# Mutating a minibinder against an Mth938-like domain

The target is an Mth938-like domain-containing protein.

Target sequence: MIEAYSFGKIIVNGQTYYQDIIITPKGVRSNWWRKEGHCLHISDLEDVLLETQPEVLVIGKGSSGMMKVPNEFQKTLKAKNIEVIAENTNKAVQIYNELATKKRVVGAFHLTC

Starting binder: QSEMELMRELLQILYGLGQISREEKERYWSDPKVREEFKVFLGHIKDQPITKTEKALIFLDWVLNQ

Predicted structure:
């Protein structure tokens, strides 16, 4: 579970991360890098989505929501029966914690803007 | 402490931790884009109760994700 989040810093299951992360039912993947830092592409998550087959993808867009989640990204995942929830990271953390006890969830979190 | 003095200090910390090479440290220090990004970064971080080491680590992630 996510214990805390602030600009640039997230604590998950007692471990502190200072880089963007992906959380799956199997654990945390640190050092999540994207082809475009403020624009999310399917390829940024493809391997994780294939391995996990989540019901829901929760996306933290950064503390100020500067990471864009294009409509085409959302339409593509919806066509694969994956619900996409994209919010500023403070709110995304709360949604992740609520949903992860009920559904198979992947969380992808941008920690800065 | 001036903004540029802090930036130099954070880059030195990153180098000392092995997070960046000496070449990367010098490149980031001399790059006008990185210097401008540092000023924006400071606006987000200056009032947080975190260590200089934590600021350095967050700054590195900020630079790599821009």
């Amino acid at each position: 579970m996510i214990e805390a989040y602030s600009f640039g810093k997230i604590i998950v299951n007692g471990q502190t991360y200072y880089q963007d992360i992906i959380i799956t039912p199997k654990g945390v993947r640190s050092n999540w890098w994207r082809k475009e830092g403020h624009c999310l592409h399917i390829s940024d998550l493809e391997d994780v989505l294939l391995e996990t087959q989540p019901e829901v993808l929760v996306i933290g867009k950064g503390s100020s929501g500067m990471m864009k989640v294009p409509n085409e990204f959302q339409k593509t995942l919806k066509a694969k029966n994956i619900e996409v929830i994209a919010e500023n990271t403070n709110k995304a953390v709360q949604i992740y914690n609520e949903l992860a006890t009920k559904k198979r969830v992947v969380g992808a979190f941008h920690l800065t803007c | 402490q001036s903004e540029m003095e802090l930036m130099r200090e954070l880059l030195q910390i990153l180098y000392g931790l092995g997070q960046i090479s000496r070449e990367e440290k010098e490149r980031y220090w001399s790059d006008p884009k990185v210097r401008e990004e540092f000023k924006v970064f400071l606006g987000h971080i200056k009032d947080q109760p975190i260590t200089k080491t934590e600021k350095a680590l967050i700054f590195l992630d900020w630079v790599l994700n821009q």

All structures and effects on binding here are a computational model's estimates, plausible but not measured.

## Around target F7

Binder I45 rests against target F7, while Q48 grazes target S6 and F7. Is binding increased, decreased or unchanged by I45Y with Q48F?

Decreased, by prediction, so the starting binder remains the reference. The mutant cannot be placed reliably; two added rings may be too bulky here.

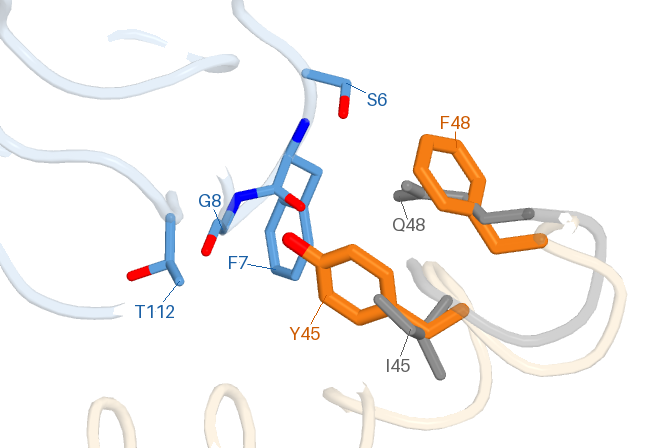
I45Y and Q48F overlaid on the reference pose near target S6 and F7, with old side chains gray, new ones orange and target residues blue. Dashes in these pictures mark polar contacts in a single prediction; the description keeps to bonds found in a majority of the models.

Binder H44 touches target F7 and C113. How does predicted affinity change with H44E?

It falls. The pose is too uncertain to read contacts from, but a carboxylate probably suits this nonpolar patch poorly.

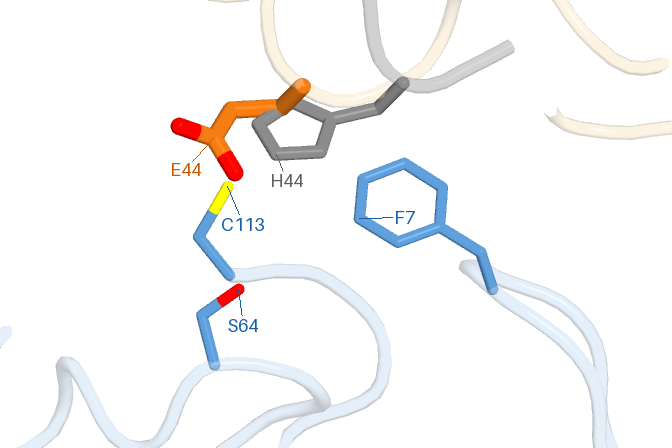
H44E near target F7 and C113.

## Along target Y18, Q19 and D20

Binder D61 lies against target Q19, close to target D20. Does D61N impair binding?

No, predicted binding improves greatly, and this mutant becomes the reference. N61 hydrogen-bonds to the target's D20 and Y18 backbone, and binder L64 now meets target W33. The neutral amide likely turns repulsion between two acids into attraction.

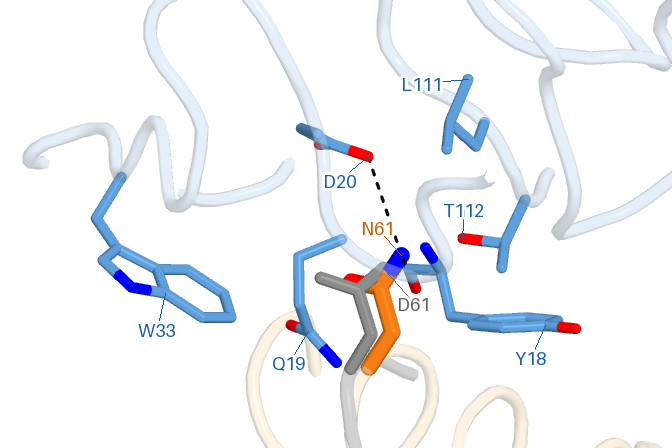
D61N near target Y18, Q19 and D20.

Binder E54 forms a salt bridge with target K9 and a hydrogen bond with target Y18. Binder L57 touches that tyrosine, and its backbone bonds to target Q19. Which way does E54D with L57F shift affinity?

Sharply downward, in the model. D54 keeps both partners, but the pose shifts and binder N61 trades its hydrogen bonds for one to target Q19. The shorter acid or larger ring may misalign the helix.

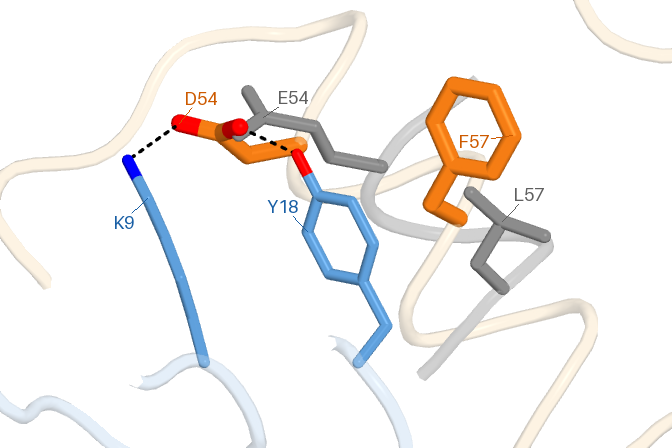
E54D and L57F near target K9 and Y18.

Imagine a mutant with H44L, at the contact with target F7 and C113, and L57N, at the contact with target Y18 and Q19. How would its affinity compare?

It is predicted to be far lower than the reference's. L44 retains only target F7, and N57 only target Y18. Poorer packing at either site could be responsible.

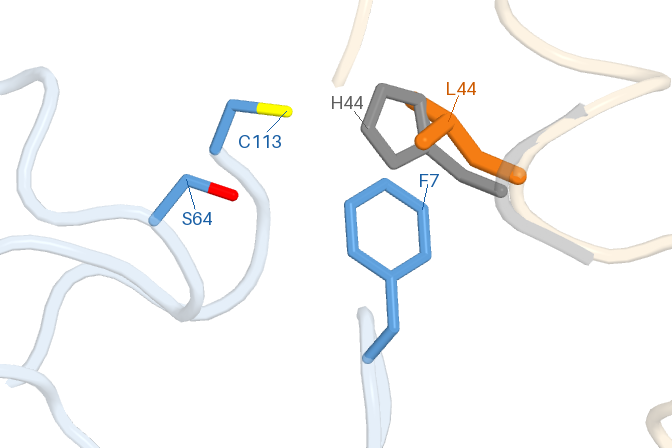
H44L near target F7 and C113.

## Target W33, R34 and their neighbors

Binder L60 skims target Q19, while N65 hydrogen-bonds to target R34 and touches target H110. What is your best estimate: does L60F with N65W strengthen, weaken or preserve binding?

It weakens binding greatly, by this estimate. F60 finds no lasting partner, W65 moves to target W33, and binder N61 loses target D20. The added rings apparently cannot repay the lost hydrogen bonds.

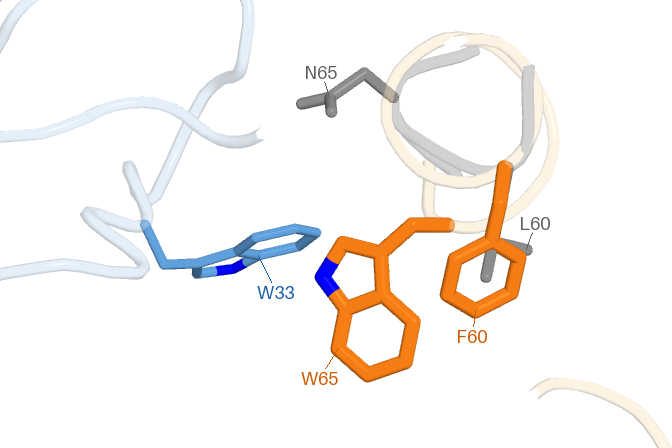
N65W and L60F with target W33, the reference overlaid on the new pose.

Is binding increased, decreased or unchanged by N65E alone, at that same contact with target R34 and H110?

Predicted binding is decreased. E65 hydrogen-bonds to target T112 but approaches target D20, and binder N61 loses both hydrogen bonds. Charge repulsion is a likely cause.

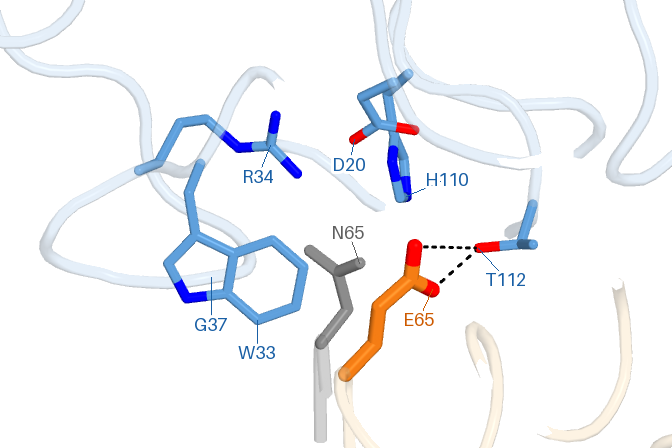
N65E near target D20, R34 and T112.

Binder I50 has no consistent partner, and L64 leans on target W33. How does predicted affinity change with I50L and L64R?

It rises, and both mutations join the reference. L50 just brushes target K9, while R64 stays on target W33. Arginine may form a cation–π interaction with that ring, though neither mutation is tested alone.

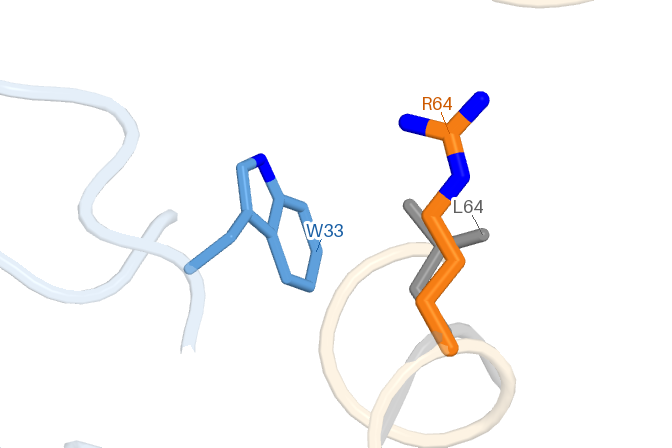
L64R beside target W33.

Binder L57 contacts target Y18 and Q19, and N61 hydrogen-bonds to the target's D20 and Y18 backbone. Does L57F with N61L impair binding?

Yes, severely, according to the model. Both new residues touch target Y18, but leucine's side chain cannot hydrogen-bond, which probably contributes. Contacts with target W33 and R34 also disappear.

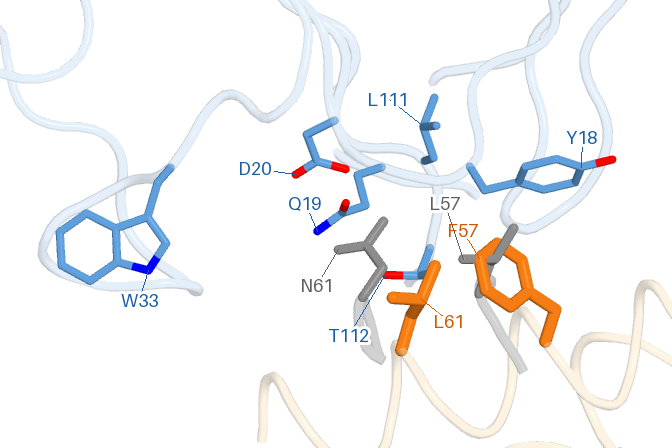
N61L and L57F near target Y18, Q19 and D20.

## From target C113 across to K9

Binder W62 sits against target F7 and C113, while R22 makes no regular contact. Which way does R22K with W62Y shift affinity?

Upward, by prediction, and both are carried into the reference. Y62 keeps those partners and adds target T112, while K22 remains uninvolved. The smaller ring may fit better, although its effect is not isolated.

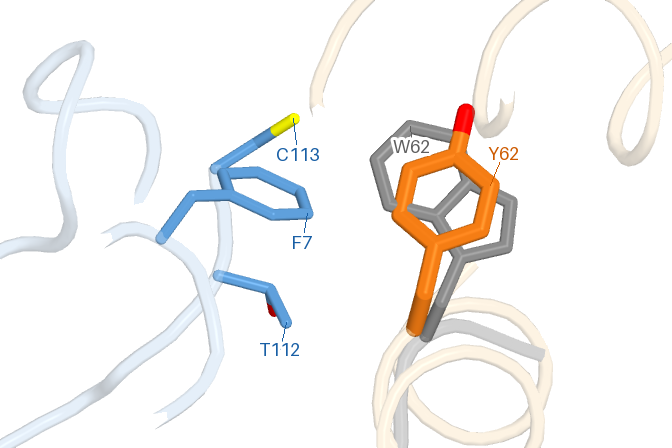
W62Y near target F7, T112 and C113.

Binder E54 pairs with target K9 and Y18, and Q66 grazes target H38. How would a mutant differing only by E54R and Q66R compare?

Its expected affinity is much lower. R54 keeps target Y18 but loses the salt bridge, and R66 only brushes target C113. A positive charge near target K9 is probably costly.

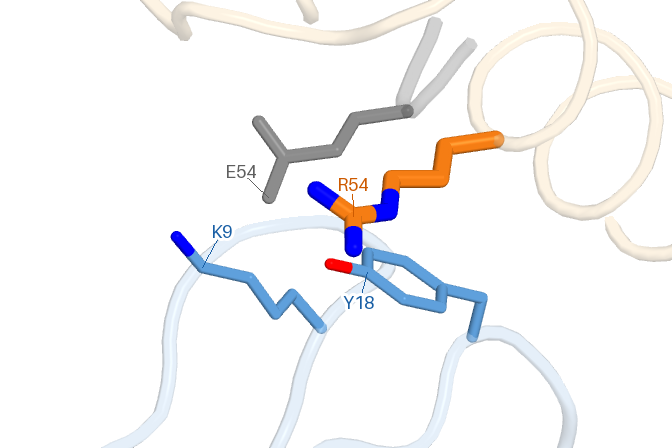
E54R near target K9 and Y18.

Binder L50 and Q66 lightly touch target K9 and H38, respectively. Would you estimate that L50V with Q66N strengthens, weakens or preserves binding?

It weakens predicted binding. V50 still grazes target K9, and N66 hydrogen-bonds to the target's H38, T112 and C113 backbone. However, binder I45 leaves target F7 and Y62 leaves target C113, losses that may outweigh the new bonds.

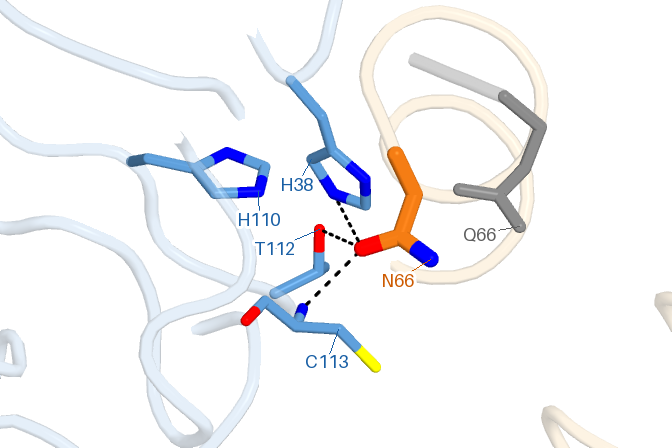
Q66N near target H38, T112 and C113, the reference overlaid on the new pose.

Binder H44 and I45 both cover target F7, with H44 also reaching target C113. Is binding increased, decreased or unchanged by H44M with I45P?

Decreased, as computed. M44 keeps both contacts, but P45 disengages and binder Y62 loses target F7 and T112. Proline may distort the helix.

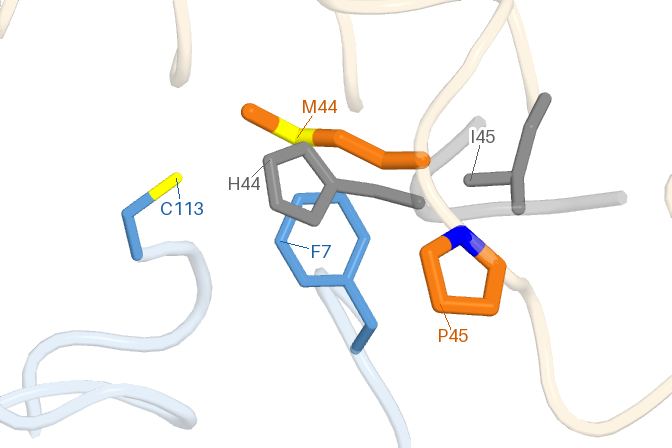
H44M and I45P near target F7 and C113.

Binder E54 bonds to target K9 and Y18, while N65 contacts target R34, G37 and H110. What happens to predicted affinity with E54R and N65D?

It falls steeply. D65 gains a salt bridge to target R34 and hydrogen bonds to target H38, H110 and T112, but R54 loses target K9. That broken charge pair may dominate.

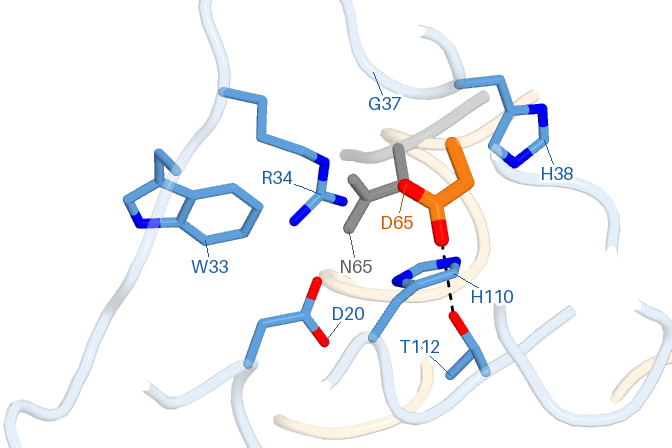
N65D near target R34, H38, H110 and T112.

Binder F41 touches target F7, and Y62 spans target F7, T112 and C113. Does F41Y with Y62K impair binding?

Yes, modelled binding is greatly impaired. Both still touch target F7, but K62 gives up target T112 and C113. A flexible, charged chain probably replaces a ring poorly, though Y41 may also contribute.

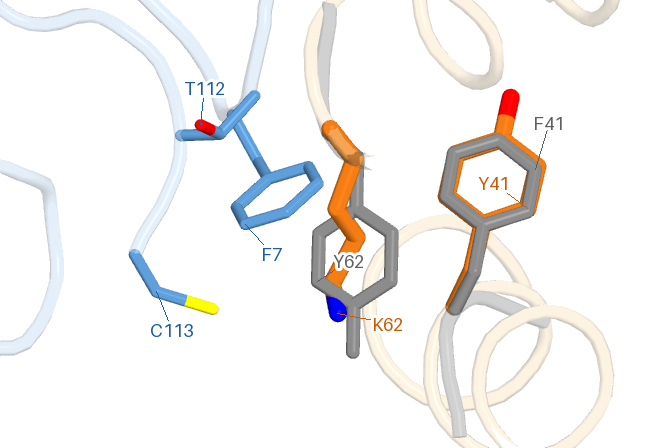
Y62K and F41Y near target F7, T112 and C113.

## Packing against target Y18 and F7

Binder E54 bonds to target K9 and Y18. In which direction does E54D alone shift affinity?

Far downward, the model predicts. D54 preserves those bonds, yet the binder's Q48, N61 and Y62 lose contacts with the target's F7 backbone, D20 and C113, respectively. Reaching with a shorter acid may pull the rest of the interface out of place.

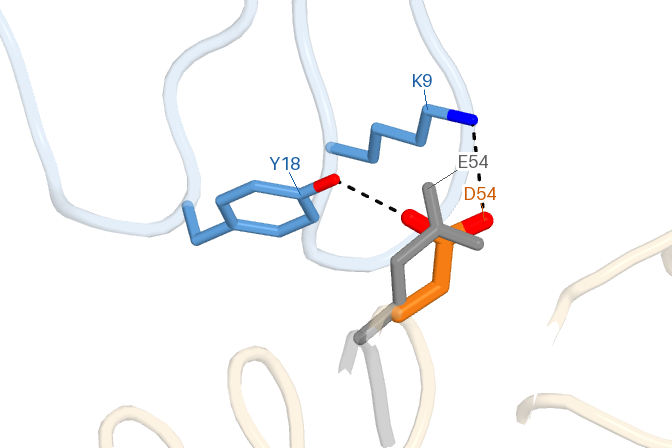
E54D near target K9 and Y18.

Binder L57 rests on target Y18. If L57V were the only difference, how would affinity compare with the reference?

It is predicted to be lower. V57 still touches that ring, but contacts elsewhere with target F7 and D20 are lost. Shorter, β-branched valine may support the helix's position less well.

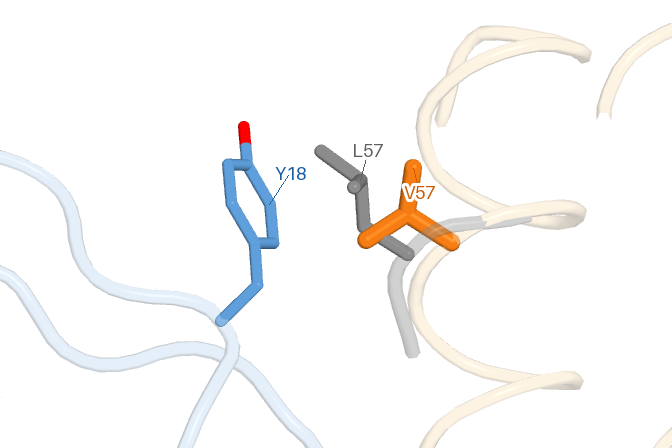
L57V beside target Y18.

Binder I45 touches target F7, and N65 meets target R34, G37 and H110. By your estimate, does I45F with N65D strengthen, weaken or preserve binding?

It weakens computed binding. F45 stays on target F7, and D65 forms a salt bridge with target R34 and hydrogen bonds with target H38 and H110. Binder Q48 loses its bond to the target's F7 backbone, but the contacts offer no clear explanation.

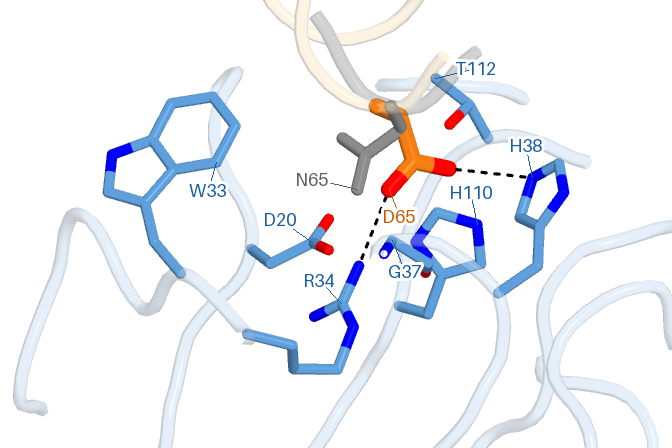
N65D near target D20, R34, H38 and H110.

Binder E54 bonds to target K9 and Y18, while I58 nestles among target F7, G8 and Y18. Is binding increased, decreased or unchanged by E54M with I58M?

Greatly decreased, by prediction. M54 merely touches target Y18, and M58 loses target F7. The missing polar bonds and reduced packing could both matter.

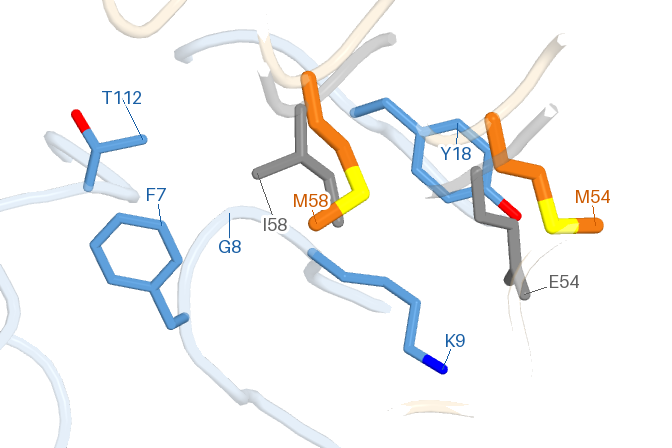
I58M and E54M near target F7, G8, K9 and Y18.

## What the target wants from a binder

The best design carries R22K, I50L, D61N, W62Y and L64R. It is predicted to bind far better than the start, with a confidently modelled interface.

Final binder: QSEMELMRELLQILYGLGQISKEEKERYWSDPKVREEFKVFLGHIKDQPLTKTEKALIFLNYVRNQ

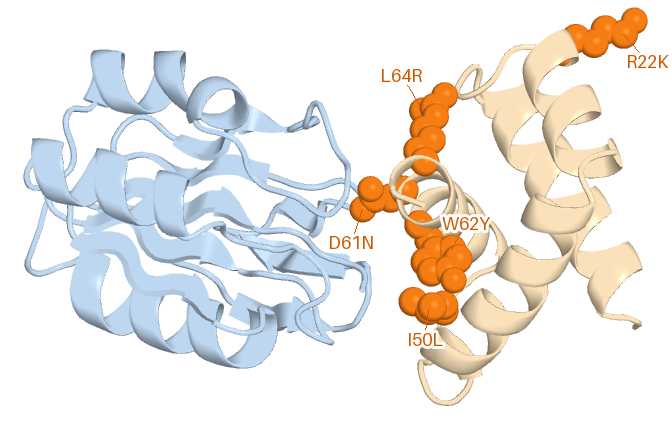
The final complex, with the target pale blue, the binder pale orange and side chains that differ from the start as orange spheres.

The predictions favor close packing around two target rings: binder F41, H44, I45 and Y62 surround target F7, L57 covers target Y18, and I58 touches both. Aromatic side chains appear to suit binder positions 41, 44 and 62, and leucine or isoleucine suits 45, 57 and 58.

Around this core, they favor a binder with a full-length glutamate at 54 for target K9 and Y18, and neutral amides at 48, 61 and 65 for hydrogen bonds to target S6, D20 and R34, respectively. Arginine at 64 appears to suit target W33.

They disfavor acids near target D20, charges or proline in the patch around target F7, and shortening binder E54 or L57. Mutants that remove the charge at 54 or add rings at 45, 57 or 65 also fare worse, though always alongside another mutation. Extra hydrogen bonds do not ensure better predicted binding when existing contacts are lost.